Q: What surface of the target, a DUF6875 domain-containing protein from Streptomyces, does this minibinder cover?

Target: MTEPAAEIAKLIDDWLTGYITKPHAELGRSGPVCPFVEPSRRAGCLVLYTAEWRPEFGLSHMVDTVDNAVEYFATHEWDSRNSNLHSLLVAVPDLPRDAYWLIDKAHELTKDRVVARGFMLGQFHPTCEEPAARNSGFPVNRSPIPLFAVRNMALHDILFLHADDVWFAEYERRHGRHYEKPDRIAPDFVRLFQDARARLAGGPHQRRTDSLNTGRIR

Starting binder: MTVEEFRKKLESIKIVDEKSGVEIMSELFNLMFEDIDEFDEVFLDVSEFFKKEGMSDEFRDYLSYSIR

The predicted pose of the binder on its target:
């Protein structure tokens, strides 16, 4: 991974400030596309790098790109002790359009081990079909160039991790203590947590891949 | 900022309508992500605040964003 060229950095910053940090009519909710990017940028905790892509590279190289991004994220010296501000973007500007599916496949193949480290992984590219959580008709993760985003798992990630027993087990290990006082937590978070915990007690055989596909791609 | 400084600001906030509540969410998220020693604790304070204001669904939806 290398420092981005000035034109790549500007392109991504314009996308962040013009779209990601703004509300959108088709989002299916009020508020910005991502409410955490603006605080992260203001704190100096949103970092951008680029990964090289060559025509001879394939899926194994894209998987390596994710693994390298995760390792960089884990070892980076952040300016803030607030881990919820830490955001790494790794762009792949030379990835051709007919290879954008490699972003999605690498995300799918790496998600379990990223979550196992207490991190979350986002996928973005110009043709990404990842829907908005509150409007399945809106492809919310379309970016001007392909990229991955890495951040720390947070308490609200029950919204995304509840339906997979492997992911939920890691969430519970890190955030389960907060549910000892459920009156302080949004009711939907408590319901998702309790349902997932009850399911896990029945045996660690329930995976998102067994019944639903939309959460696996997220 | 300290947890106590954050809690004092939170106690001074009044929601007069739903539109004002969403604007307060944006302001609180910016403030909450300053360098606070106990982030999870202030997150729970914010969650409880919106629960008491009857806005838990709006808070959940606000957190339903694209990086998963």
């Amino acid at each position: 991974m290398t420092e981005p060229a000035a034109e790549i950095a500007k392109l991504i910053d314009d996308w962040l400030t013009g779209y990601i940090t703004k509300p959108h009519a088709e989002l299916g909710r009020s508020g910005p596309v991502c409410p955490f990017v603006e605080p992260s940028r203001r704190a100096g905790c949103l970092v951008l790098y680029t990964a090289e892509w060559r025509p001879e590279f394939g899926l194994s190289h894209m998987v390596d790109t994710v693994d390298n991004a995760v390792e960089y994220f884990a070892t980076h010296e952040w300016d803030s002790r607030n881990s919820n501000l830490h955001s790494l973007l790794v762009a792949v500007p030379d990835l051709p359009r007919d290879a954008y599916w490699l972003i999605d496949k690498a995300h799918e193949l790496t998600k379990d081990r990223v979550v196992a480290r207490g991190f979350m992984l986002g996928q973005f590219h110009p043709t990404c079909e990842e829907p908005a959580a509150r409007n399945s008709g809106f492809p919310v993760n379309r970016s001007p160039i392909p990229l991955f985003a890495v951040r720390n798992m947070a308490l609200h990630d029950i919204l995304f991790l509840h339906a997979d027993d492997v992911w939920f087990a890691e969430y519970e290990r890190r955030h389960g203590r907060h549910y000892e006082k459920p009156d302080r937590i949004a009711p939907d978070f408590v319901r998702l947590f309790q349902d997932a915990r009850a399911r896990l007690a029945g045996g660690p055989h329930q995976r998102r891949t067994d019944s639903l596909n939309t959460g696996r791609i997220r | 900022m300290t947890v106590e400084e954050f809690r004092k600001k939170l106690e001074s906030i009044k929601i007069v309508d739903e539109k004002s509540g969403v604007e307060i969410m944006s302001e609180l998220f910016n403030l909450m992500f300053e360098d606070i020693d106990e982030f999870d604790e202030v997150f729970l304070d914010v969650s409880e605040f919106f629960k008491k204001e009857g806005m838990s669904d709006e808070f959940r939806d606000y957190l339903s964003y694209s990086i998963r």

A: A patch of helices, loops and strands where hydrophobic residues such as F36, L155 and F189 lie among arginines such as R134 and R184. All structures and binding outcomes here are computed, not measured. Mutations are the binder's, their contact partners the target's, and each candidate faces the template, the best design so far.

Q: The first candidate has D40->Q, L44->W and R60->K. D40 pairs with R177, L44 touches L155, R184 and I185, and R60 pairs with D188. Would it beat the starting template?

A: Probably not; it is predicted to fall far short. No reliable pose emerges, so lost charge, added bulk and a shorter cation all remain suspects.

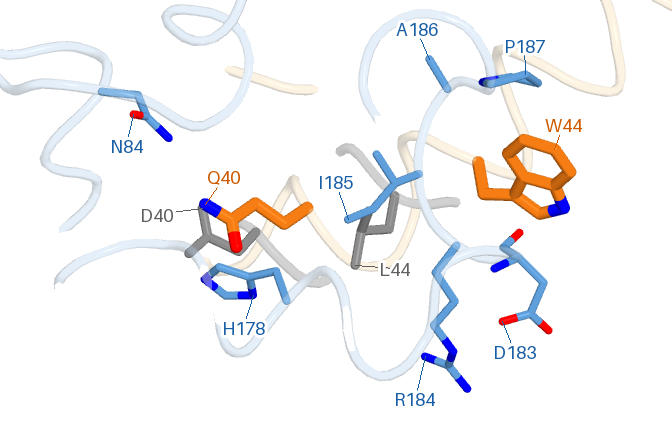
L44->W and D40->Q near target H178, R184 and I185, with old side chains gray, new ones orange and target residues blue. Throughout, dashed lines are the polar contacts of just the one model drawn; the text goes by what most predictions agree on, which may be fewer bonds.

Q: Would D40->N with R68->F help? D40 also hydrogen-bonds to H178, and R68 pairs with E130.

A: Probably not; it looks far worse, with no dependable placement. Both mutations remove a salt-bridging charge, and either could matter.

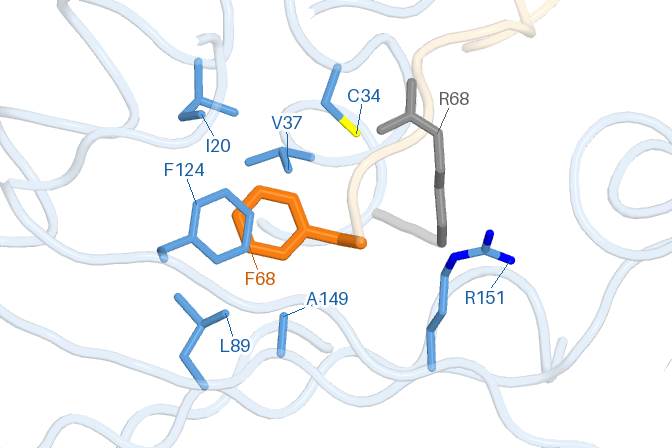
R68->F, overlaid on the template's pose, near target I20, C34 and F124.

Q: What is the net effect of M32->S, L63->T and R68->I? M32 grazes N82, L63 rests against H156 and F189, and R68 also touches F160.

A: A large predicted loss. The pose is uncertain, and the three effects cannot be separated.

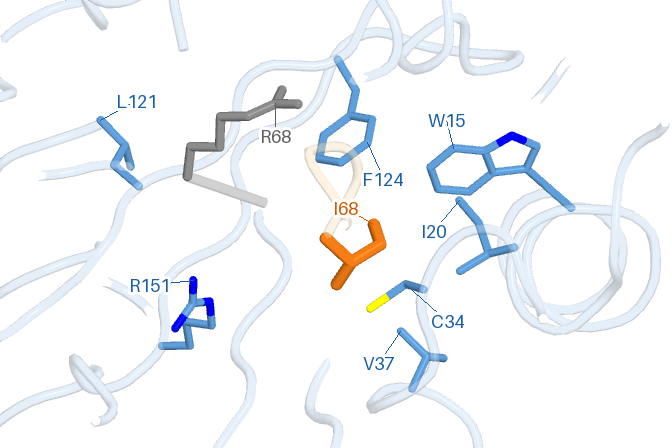
R68->I, overlaid on the template's pose, near target I20, V37 and F124.

Q: F39 lies against N82 and N84. Would an F39->L candidate beat the template?

A: Probably not; it is expected to trail badly. Its placement is unresolved, but leucine may cover those amides less well than a flat ring.

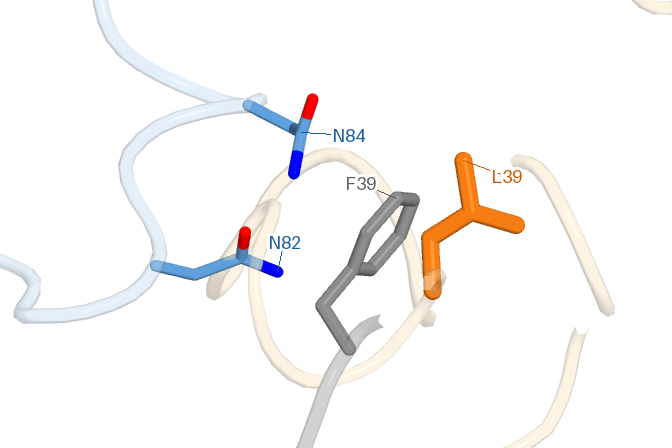
F39->L, overlaid on the template's pose, beside target N82 and N84.

Q: S47 hydrogen-bonds to the backbone of R184 and A186. Would S47->T improve the binder?

A: Probably not; it looks much worse and has no convincing pose. Threonine keeps the hydroxyl, so its extra methyl may crowd that backbone.

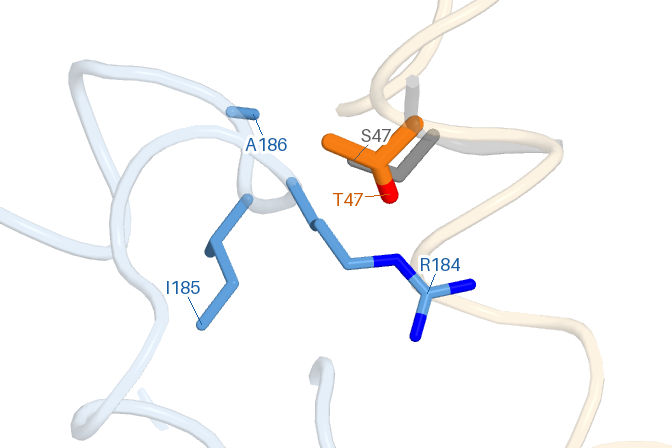
S47->T, overlaid on the template's pose, beside target R184, I185 and A186.

Q: F59 only brushes A186. What does F59->N do to binding?

A: It brings a large predicted loss and an uncertain pose. So faint a contact cannot explain that; perhaps the ring supports the binder's own fold.

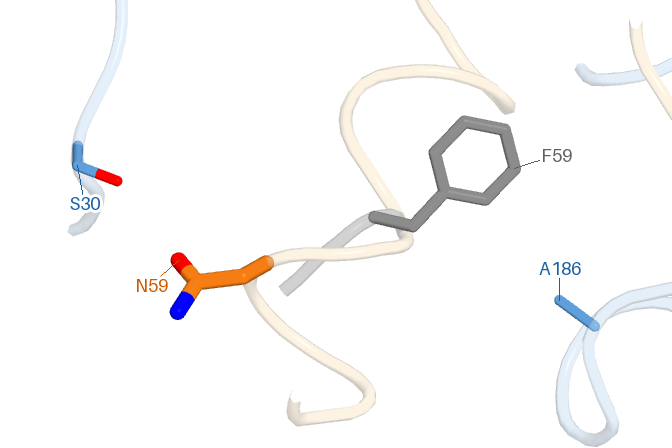
F59->N, overlaid on the template's pose, near target S30 and A186.

Q: Y65 touches C34, P35 and F36 and hydrogen-bonds to R151 and H156. Would Y65->F come out ahead?

A: Probably not; it is predicted to fall short. No firm pose emerges, but only the hydroxyl is removed, suggesting its hydrogen bonding matters.

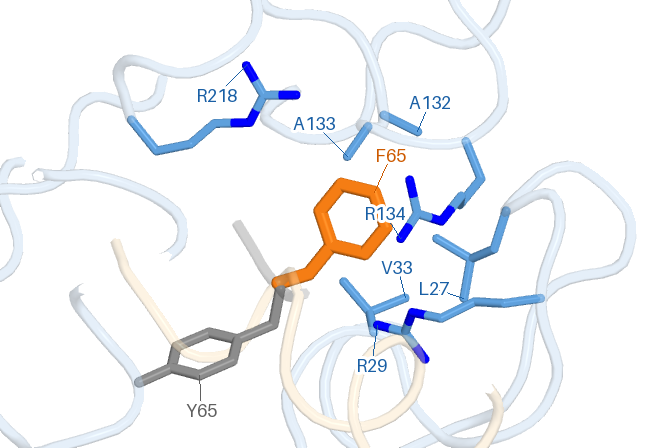
Y65->F with target R29, V33 and R134.

Q: L44 sits against L155, R184 and I185, and E48 pairs with R184. Would L44->R with E48->D be better?

A: Probably not; it looks far worse, without a trustworthy pose. Arginine may repel the target's R184, or the shorter acid may reach it poorly.

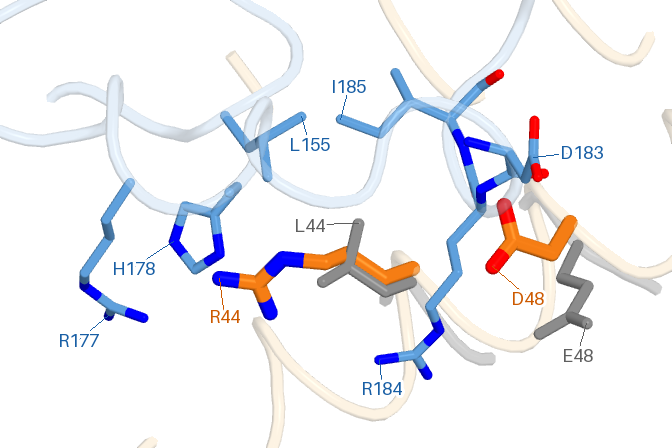
L44->R and E48->D, overlaid on the template's pose, near target L155, R177 and R184.

Q: I36 has no lasting target contact. What is the net effect of I36->S?

A: A predicted gain, making this the template. S36 touches N82, and binder E48 gains a backbone hydrogen bond with R184, though binder S66 leaves V140. A small polar residue probably suits this polar edge.

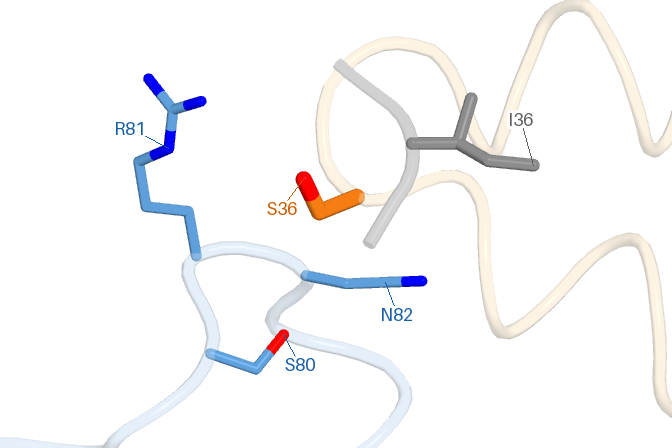
I36->S beside target S80, R81 and N82.

Q: S64 hydrogen-bonds to R134 and, through its backbone, to R29. Would S64->A beat the new template?

A: Probably not; it is predicted to fall far short. Alanine only skims R29, A133, L159 and F160. Losing both bonds may be the cost in this setting.

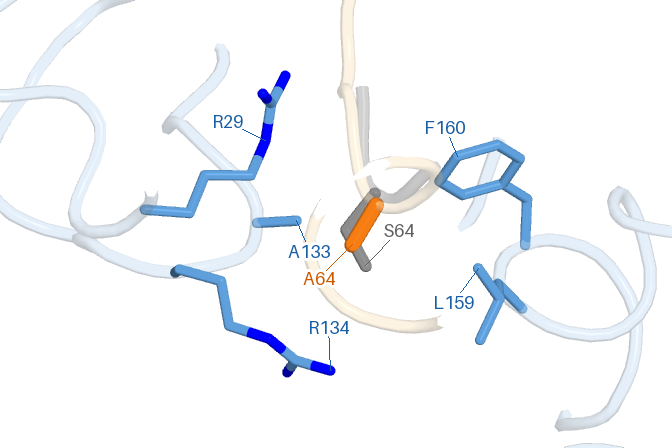
S64->A near target R29, A133 and R134.

Q: Would S47->Q help, replacing the serine that bonds to the R184 and A186 backbone?

A: Probably not; it looks much worse. Glutamine bonds to A186 and touches I185 and F189, but the R184 bond goes, as does binder E48's backbone bond. Like threonine, it seems too bulky.

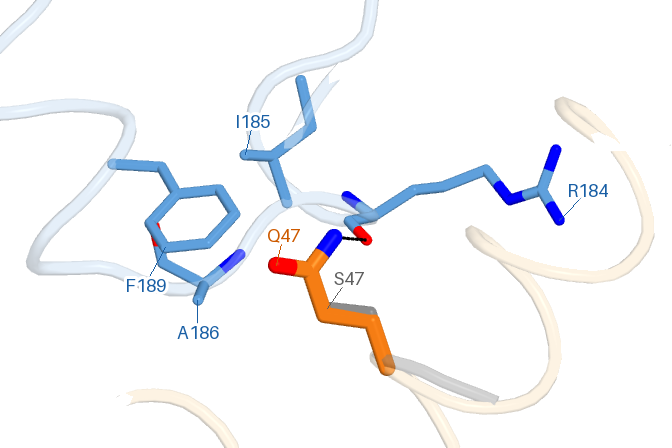
Target R184, I185, A186 and F189 around S47->Q.

Q: D45 and E48 pair with R184, and D61 with R134. What follows from D45->S, E48->Q and D61->K?

A: A large predicted loss, with no settled pose. Removing three acids that face arginines plausibly hurts, though their shares are unknown.

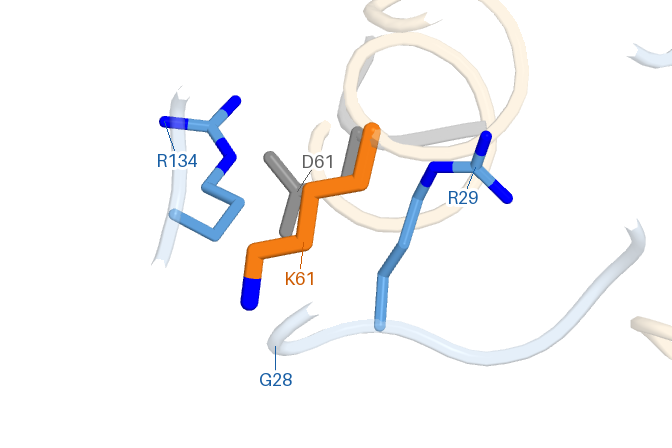
D61->K near target G28, R29 and R134.

Q: Would V46->L, Y65->H and I67->F beat the template? V46 has no regular contact, Y65 bonds to R151 and H156, and I67 touches F124 and R151.

A: Most likely, yes, and the predicted gain makes this the template. L46 stays off the target. H65 loses the R151 bond but keeps the one to H156, while F67 reaches I20, C34, V37, F124 and A149. Fuller hydrophobic packing may help, but no mutation is isolated.

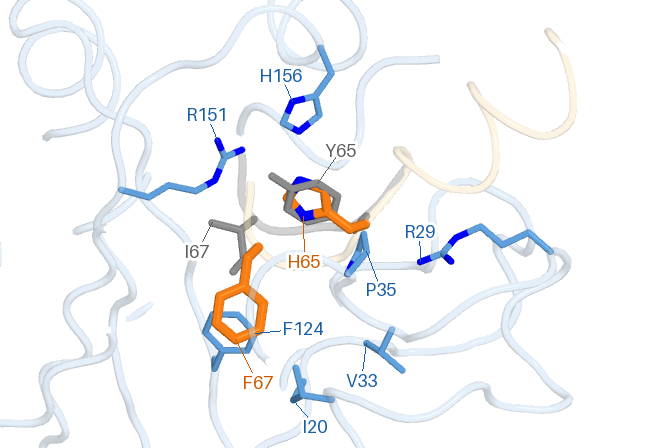
Y65->H and I67->F among target I20, P35, F124, R151 and H156.

Q: Would E58->F with S64->A improve it? E58 has no stable contact, and S64 now has just its backbone bond to R29.

A: Probably, yes; it looks better, and both carry forward. F58 grazes S30 and A64 keeps the R29 bond. Binder E18 gains a bond to S30, while binder F33 loses several contacts. Serine was no longer bonding to R134, which may make alanine cheaper than before, or F58 may compensate.

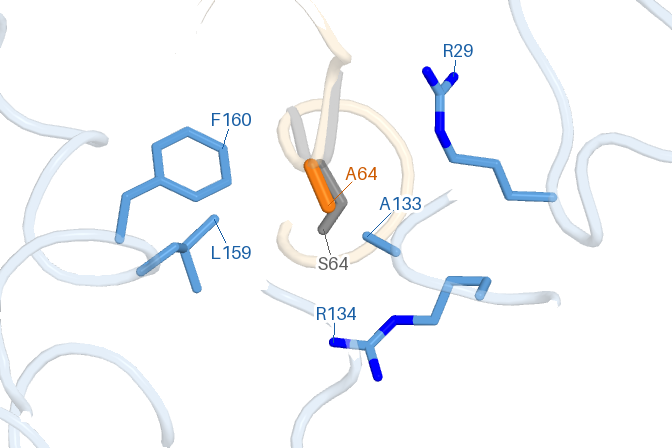
S64->A with target R29, R134 and F160.

Q: What is the net effect of F58->E, F59->T and L63->M? F58 grazes S30, F59 now rests on A186 and F189, and L63 on H156.

A: A large predicted loss, and the pose is unclear. Losing two aromatic rings may weaken packing, but methionine could also contribute.

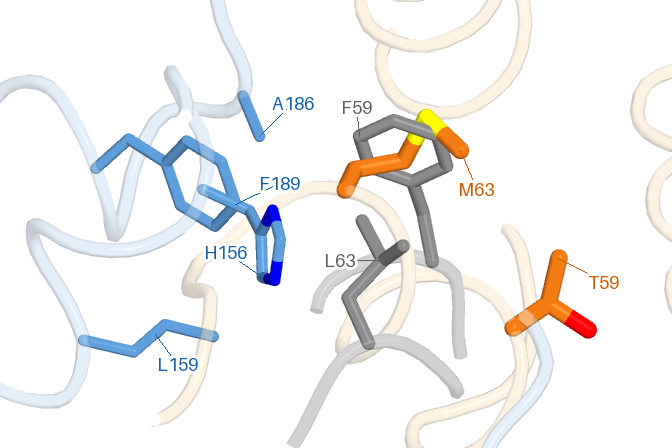
L63->M and F59->T, overlaid on the template's pose, near target H156, A186 and F189.

Q: Which design is best overall?

A: The template carrying I36->S, V46->L, E58->F, S64->A, Y65->H and I67->F. It is predicted to bind far better than the start, with a confidently modelled interface.

Final binder: MTVEEFRKKLESIKIVDEKSGVEIMSELFNLMFEDSDEFDEVFLDLSEFFKKEGMSDFFRDYLAHSFR

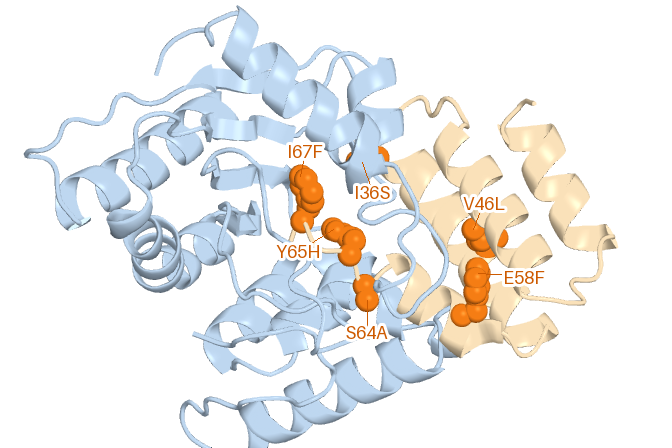
The final complex, with the target pale blue, the binder pale orange and side chains that differ from the start as orange spheres.

Q: What does this target want from a binder?

A: The predictions favor a hydrogen-bonding ring at binder position 65, against target P35, F36 and H156, and accommodate phenylalanine at 67 in the hydrophobic patch around I20 and F124. They favor phenylalanine at 39 and 59, and serine at 36 and 47.

Binder F43 and L44 cover target L155, acids at 41, 45, 48 and 61 meet target R184 and R134, and binder R60 pairs with D188, though none is tested alone.

The predictions discourage enlarging 47, replacing the ring at 39 or 59, putting phenylalanine at 65, or stripping several acids at once. Alanine at 64 depends on its setting and is favored only alongside the other mutations.